The surface that the binder covered on its target, a tail assembly chaperone E/41/14-like protein, was largely helical and hydrophobic. Methionines, isoleucines and valines formed a nonpolar patch, bordered by loops and acidic side chains.

Target sequence: MARVVDITDKLSFEGNPSLKIKGKKLEVNADAPTMLKVMGLMGSDDPGINEILTTYNMLFPDKSKEEIEKLKLDFNDLIVVVHEAIDLITGETNAQGEQ

The starting design was a 94-residue minibinder: GRAARRALRELERERRRAIRVIRRHLRRIERSDDPVERGISFGAAGLVYLKFFLLFLIGLGRHPDDPAVQRRFRRLNREVRRALRRVKRAYRAR

Structure prediction before any mutation:
Amino acid sequence: MARVVDITDKLSFEGNPSLKIKGKKLEVNADAPTMLKVMGLMGSDDPGINEILTTYNMLFPDKSKEEIEKLKLDFNDLIVVVHEAIDLITGETNAQGEQ
Amino acid sequence: GRAARRALRELERERRRAIRVIRRHLRRIERSDDPVERGISFGAAGLVYLKFFLLFLIGLGRHPDDPAVQRRFRRLNREVRRALRRVKRAYRAR
Repeated sequence: MARVVDITDKLSFEGNPSLKIKGKKLEVNADAPTMLKVMGLMGSDDPGINEILTTYNMLFPDKSKEEIEKLKLDFNDLIVVVHEAIDLITGETNAQGEQ
Repeated sequence: GRAARRALRELERERRRAIRVIRRHLRRIERSDDPVERGISFGAAGLVYLKFFLLFLIGLGRHPDDPAVQRRFRRLNREVRRALRRVKRAYRAR
């Protein structure tokens, strides 16, 4: 009989984090496959606009993207949103953690 | 002007922070024989650079007609990118 090991108790099962924009809670994908794909984009030395848009599409579920589209953000504001999403999923590692 | 100088000081602060974190991951990669720990540190360093790159783009977009500011921002981005390249080399050396 093949071995089966139950590791449920070793897992945290923490859900995805969220951003709040104008009172709306927007889920951000922090799951491992998404994180690996975003990390893979960094194989390029010089990410361009397509890499930013790809990151946006990876980090935001369709439901969150629908709400963001209703906001009619200009390009700079969209970049701010992507920046805040990355900051959120990296745990906001700051100078405190590095000292 | 004043706004441009403030923006430069802010991005320089973020550059110093980003390089500090990237170098921490470099040290973890250099000290570890565990491929999972090394892979996580490599990816984390890449994400720190992506976050800085977005701040750099925001700064460029807010000062589109100032070549001196643009040149200084680009220099700061090159410095962070250079730190990430050191991480890439250390990661591949094993």

The binder's second helix laid L47, L50, L54 and I58 across the patch, while basic residues on its first and third helices reached the acidic border. Nothing was measured at the bench, and all structures and outcomes here are computed predictions. Each round made mutations in the incumbent, the best binder so far, and they were carried forward only if they improved on it.

Round 1 made L54F in the second helix, where the leucine sat among target I52, I79, V82 and H83. The predicted verdict was a loss. The variant could not be placed reliably on the target, perhaps because a rigid ring fitted poorly in the leucine's niche.

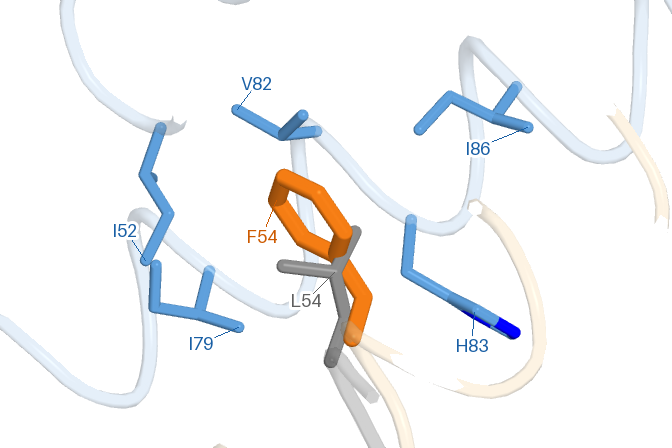
L54F beside target I52, I79, V82 and H83, with the old side chain gray, the new one orange and target residues blue. The close-ups each come from a single predicted structure, whose polar contacts are dashed; the discussion ignores those that don't recur across predictions.

Round 2 tried R24Y+I58M. In the first helix, R24 had hydrogen-bonded to the backbone of target E98, while I58 rested against target I79 and V80. The pair was predicted to disfavor binding. No dependable complex emerged, and either mutation could have been responsible.

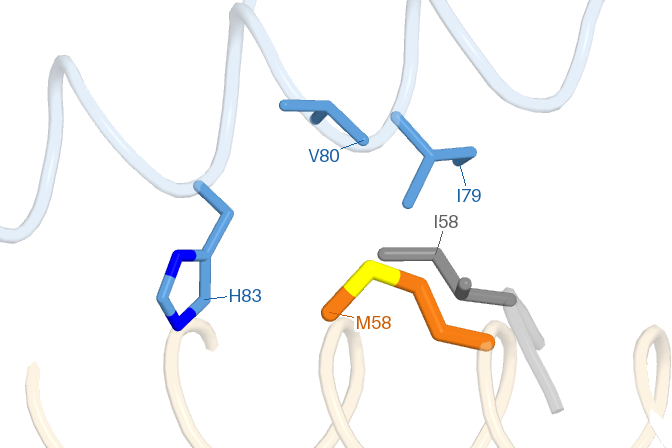
I58M with target I79, V80 and H83.

Round 3 introduced L57Q at a second-helix leucine that only grazed target I52 and I79. Upon this mutation, the complex was predicted to form more readily, and the variant became the incumbent. The glutamine kept both light contacts and added one with target N76. An amide may suit this boundary between nonpolar and polar surface.

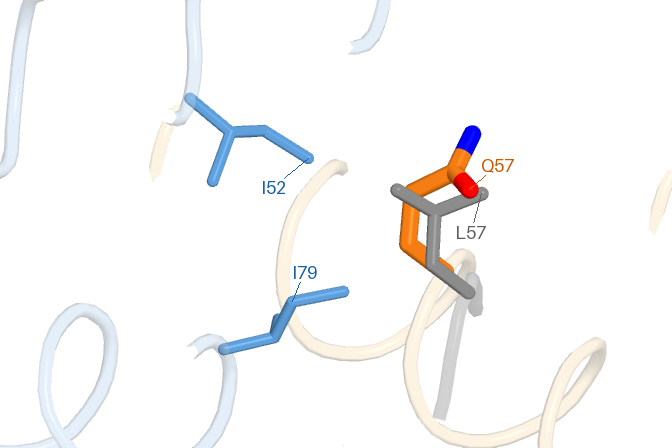
L57Q with target I52 and I79.

Round 4 combined G43F+L50I+L54F+R62S along the second helix. Binder G43 had brushed target M39, L50 had pressed on target M42 and I86, L54 had filled its niche, and R62 had skimmed target N76 and V80. The computed verdict was neutral, so the incumbent stayed. The binder sat differently, however: its F43 took over much of the niche, F54 moved to target M35, M39 and I89, I50 made only glancing contacts, and S62 made none that lasted. A similar outcome can thus conceal a different interface.

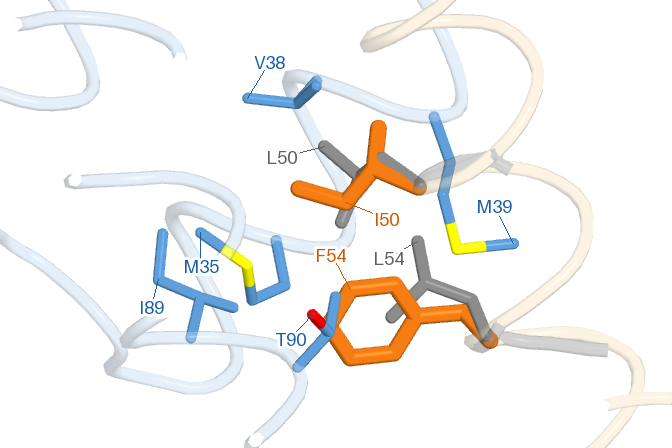
L54F and L50I with target M35, V38, M39, I89 and T90, the old binder overlaid on the new pose.

Round 5 made G61A, adding a methyl group where the second helix passed close to target N76. This was predicted to disfavor binding strongly, and no reliable arrangement was found. The site may lack room for a side chain, or need a backbone shape that glycine adopts more easily.

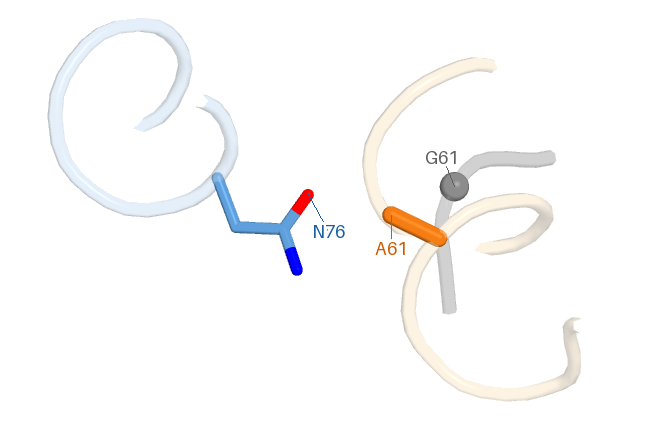
G61A with target N76.

Round 6 tried L50W+K88N. L50 had lain against target M42 and I86, and K88, in the third helix, had loosely met the target loop from M42 to D45. With these mutations, the modelled complex formed less readily. W50 kept target M42 but exchanged I86 for P47, E51 and I52, while N88 only grazed the loop. Binder L47 also moved from target M39 to T90, suggesting that the bulky indole disturbed neighboring packing, though its effect was not isolated.

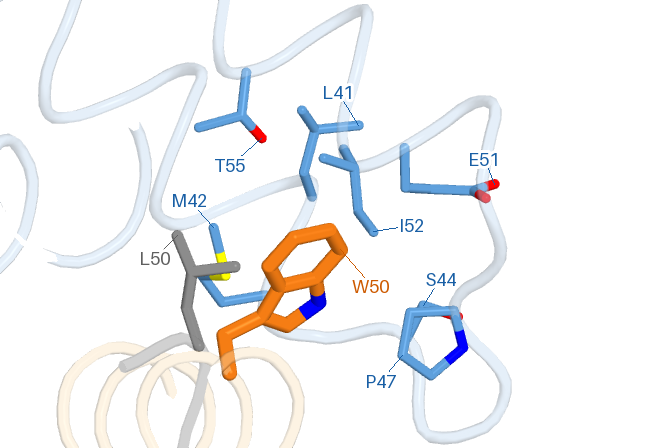
L50W with target M42, P47, E51 and I52.

Round 7 changed the same loosely engaged lysine alone, as K88W. The predicted verdict was neutral, and the mutation was dropped. The binder took another orientation, with the tryptophan on target V80, H83 and E84, so the result said little about how the original loop would accommodate a ring.

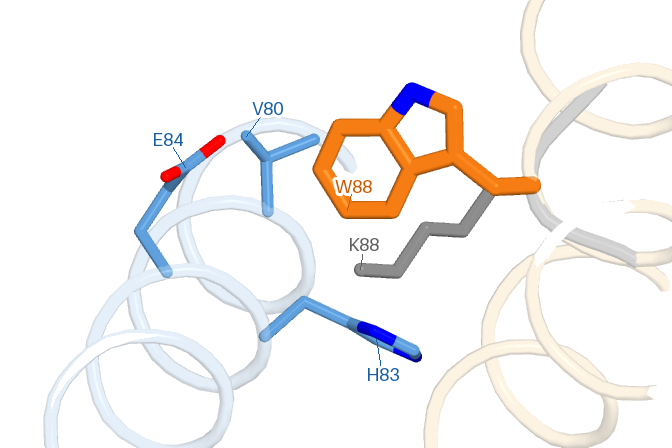
K88W with target V80, H83 and E84, the old binder overlaid on the new pose.

Round 8 brought G46W+F53M+R62S+K88T. Binder F53 had covered target P47, G48 and I52, G46 had just reached target M42, and R62 and K88 had their light contacts. The set was predicted to weigh heavily against binding, and gave no trustworthy complex. Crowding at position 46 or loss of the ring at 53 could explain this.

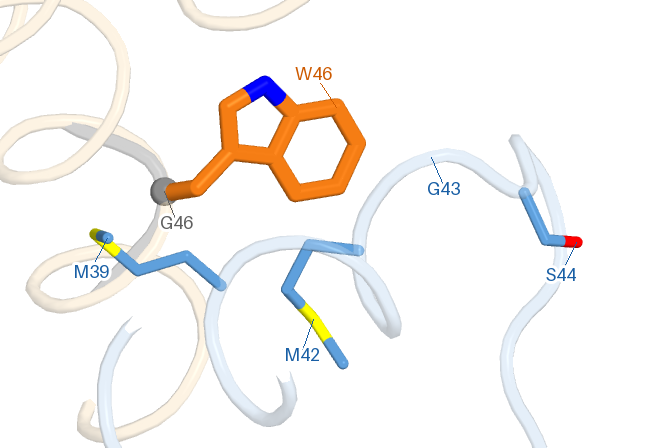
G46W overlaid on the earlier pose, with target M39, M42, G43 and S44.

Round 9 made L84F+K88Q in the third helix, where L84 had faint contact with target M42 and K88 with the loop beginning there. Upon these mutations, the complex was predicted to form far more readily, giving a new incumbent. F84 settled on target M42 and G43, and Q88 hydrogen-bonded to that glycine's backbone. Binder F53 also gained target M42, although Y49 left target P47. Together, the ring and amide probably gripped the loop more closely.

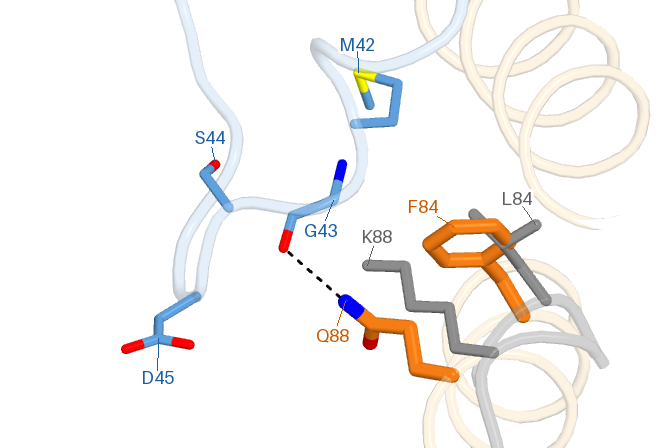
L84F and K88Q with target M42, G43, S44 and D45.

Round 10 tried L54E, replacing the leucine amid target I52, I79, V82 and H83. The computed verdict was a large loss. The glutamate kept three of those neighbors, but the binder shifted, making new contacts elsewhere while its Y49 and F53 came off target M42. Burying a charge on nonpolar surface was the likely cost.

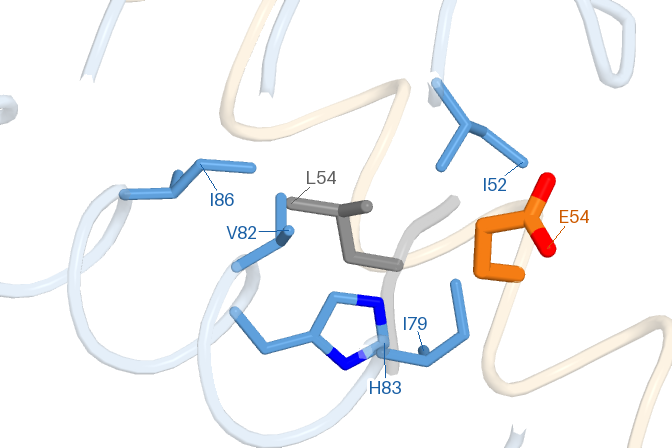
L54E with target I52, I79, V82 and H83.

Round 11 combined L47I+R81A+R82A+V87A. L47 had rested on target M39, I86 and T90. R81 had bonded to the backbone of target D45 and paired with target D46, whereas binder R82 and V87 had no lasting contact. The set was predicted to favor binding and joined the incumbent. I47 retained target M39 and T90, and none of the alanines engaged the target. Binder Y49, L50 and K51 gained packing on target P47, L41 and T90, respectively. Better seating of the second helix may have outweighed the lost salt bridge, but no single mutation could be credited.

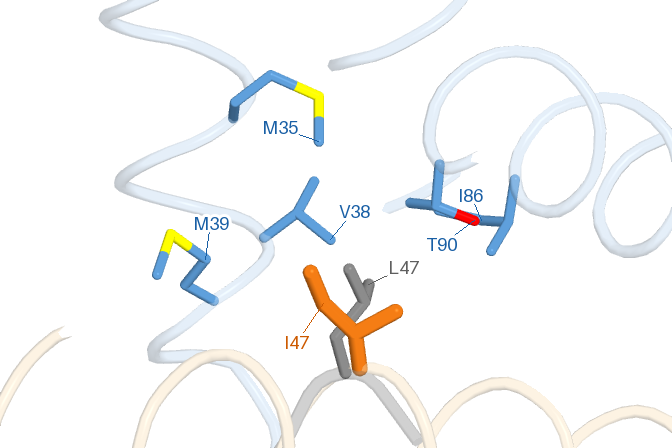
L47I with target M39, I86 and T90.

Round 12 tried K51T+F84H. K51 had formed a salt bridge with target D87 and a hydrogen bond with target T90, while F84 covered target M42 and G43. After this change, the modelled complex formed less readily. The binder lay differently, with T51 on target V38, L41 and M42, and H84 bonded to target H83. The pair had probably removed contacts that held the earlier orientation.

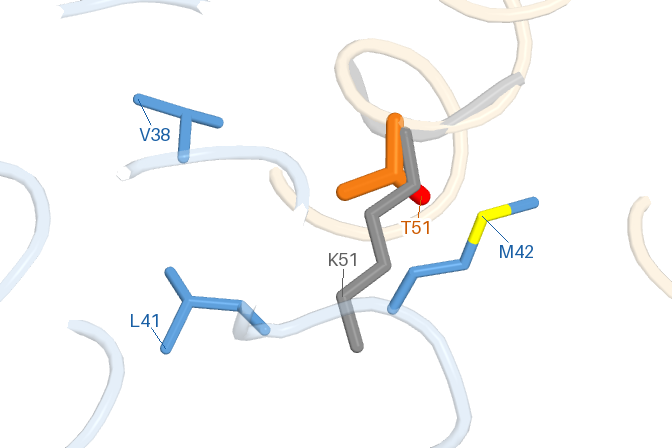
K51T with target V38, L41 and M42, the old binder overlaid on the new pose.

Round 13 introduced G43M+G46T+L55N+R62Q. Both binder glycines had grazed target M39, L55 had leaned on target H83, and R62 had skimmed target N76 and V80. The predicted verdict was a large loss, with no credible placement. Larger residues at the glycines may have held the helix away, and asparagine would offer less nonpolar surface than leucine.

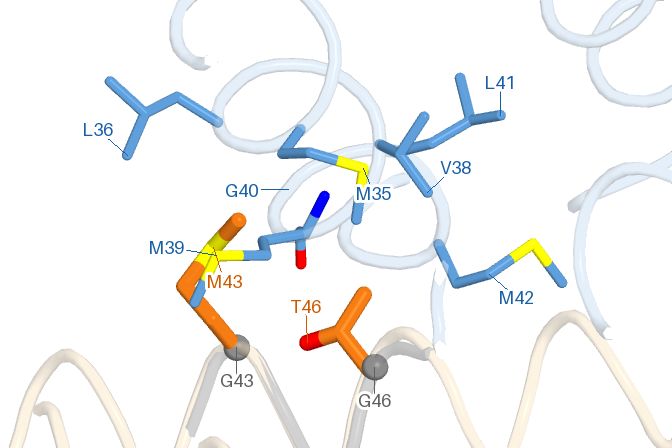
G43M and G46T overlaid on the earlier pose, with target M35, V38, M39 and M42.

Round 14 made V21Q+F42Y+G46S+Q88R. Binder V21 and F42 had no persistent contacts, G46 lay near target M39 and M42, and Q88 bonded to target G43. The predicted influence on binding was neutral, and the incumbent stayed. Q21 and Y42 touched the target lightly, S46 bonded to the backbone of target M39, and R88 bonded to target G43 and S44 and paired with D45. Binder F84, however, lost target G43. The added polar bonds may only have repaid that loss and the cost of shedding water.

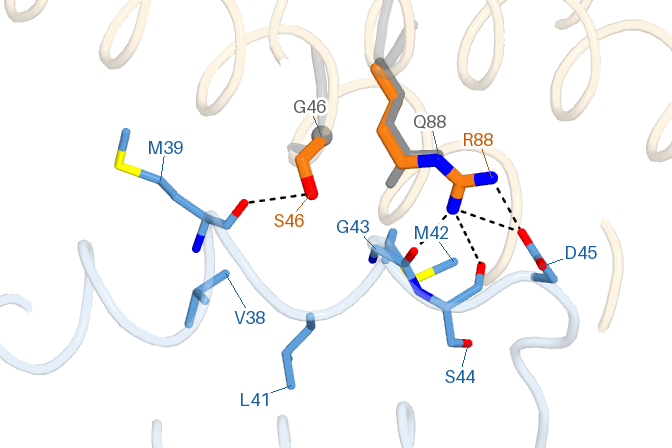
G46S and Q88R with target M39, G43, S44 and D45.

Round 15 tried R24E+A44E+R62H+Q88I. R24 had paired with target E98 and Q88 had bonded to target G43, while A44 brushed target M39, and R62 target N76 and V80. Upon these mutations, the complex was expected to form far less readily. Both polar links vanished, although H62 bonded to target N76 and K51 paired with target E92. E44 still only brushed target M39. The broken links and added negative charge near an acidic target were plausible causes.

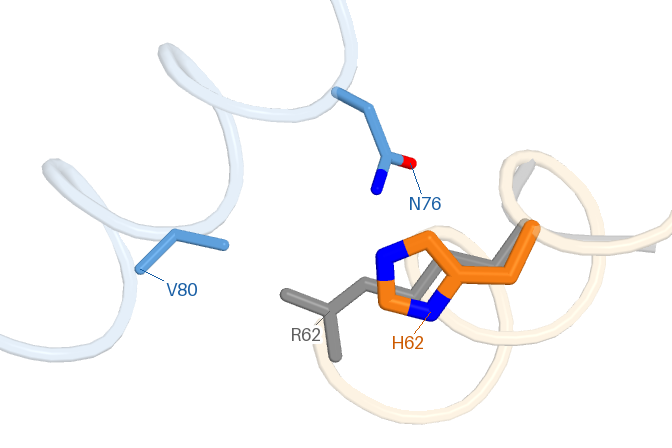
R62H with target N76 and V80.

Round 16 made G43L at the binder glycine that lightly met target M39. The computed verdict was a large loss, and no convincing complex resulted. Bulk here probably obstructed this orientation, consistent with the unplaced methionine variant and the reoriented phenylalanine one.

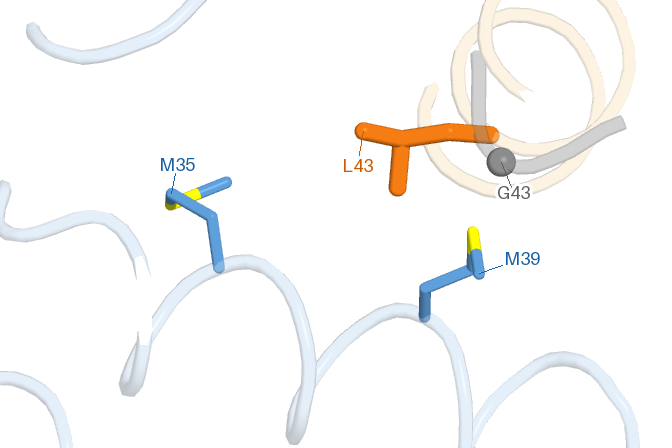
G43L with target M35 and M39.

The best design was the incumbent from round 11, carrying L47I+L57Q+R81A+R82A+L84F+V87A+K88Q. It was predicted to bind far better than the start, through a confidently modelled interface.

Final sequence: GRAARRALRELERERRRAIRVIRRHLRRIERSDDPVERGISFGAAGIVYLKFFLLFQIGLGRHPDDPAVQRRFRRLNREVAAAFRRAQRAYRAR

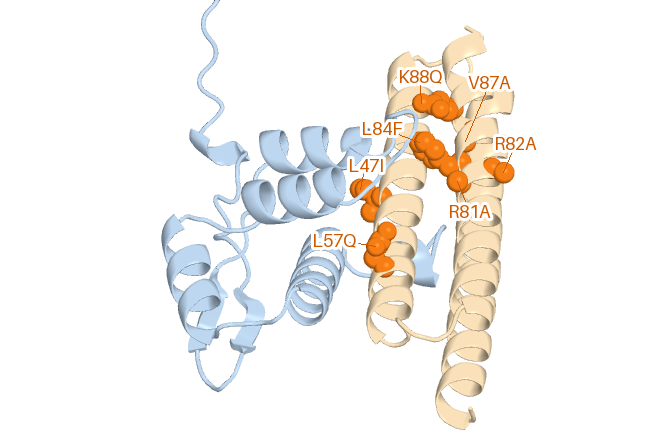
The final complex, with the target pale blue, the binder pale orange and side chains that differ from the start as orange spheres.

For this target, the predictions favored a hydrophobic second helix on the binder: aliphatic I47, L50, L54, L55 and I58 against the target's helices, and aromatic Y49 and F53 over target M42 and P47. They also favored F84 together with a hydrogen-bond donor such as Q88 at the loop around target G43. At the edges, the preferred design had a glutamine at binder position 57 and basic K51 and R24 facing target D87 and E98. The predictions argued against enlarging binder G43 or G61 and against a charge or ring at position 54 in this orientation. Less certainly, since the mutations came in groups, they discouraged bulk at binder positions 46 and 50 and added acidic residues.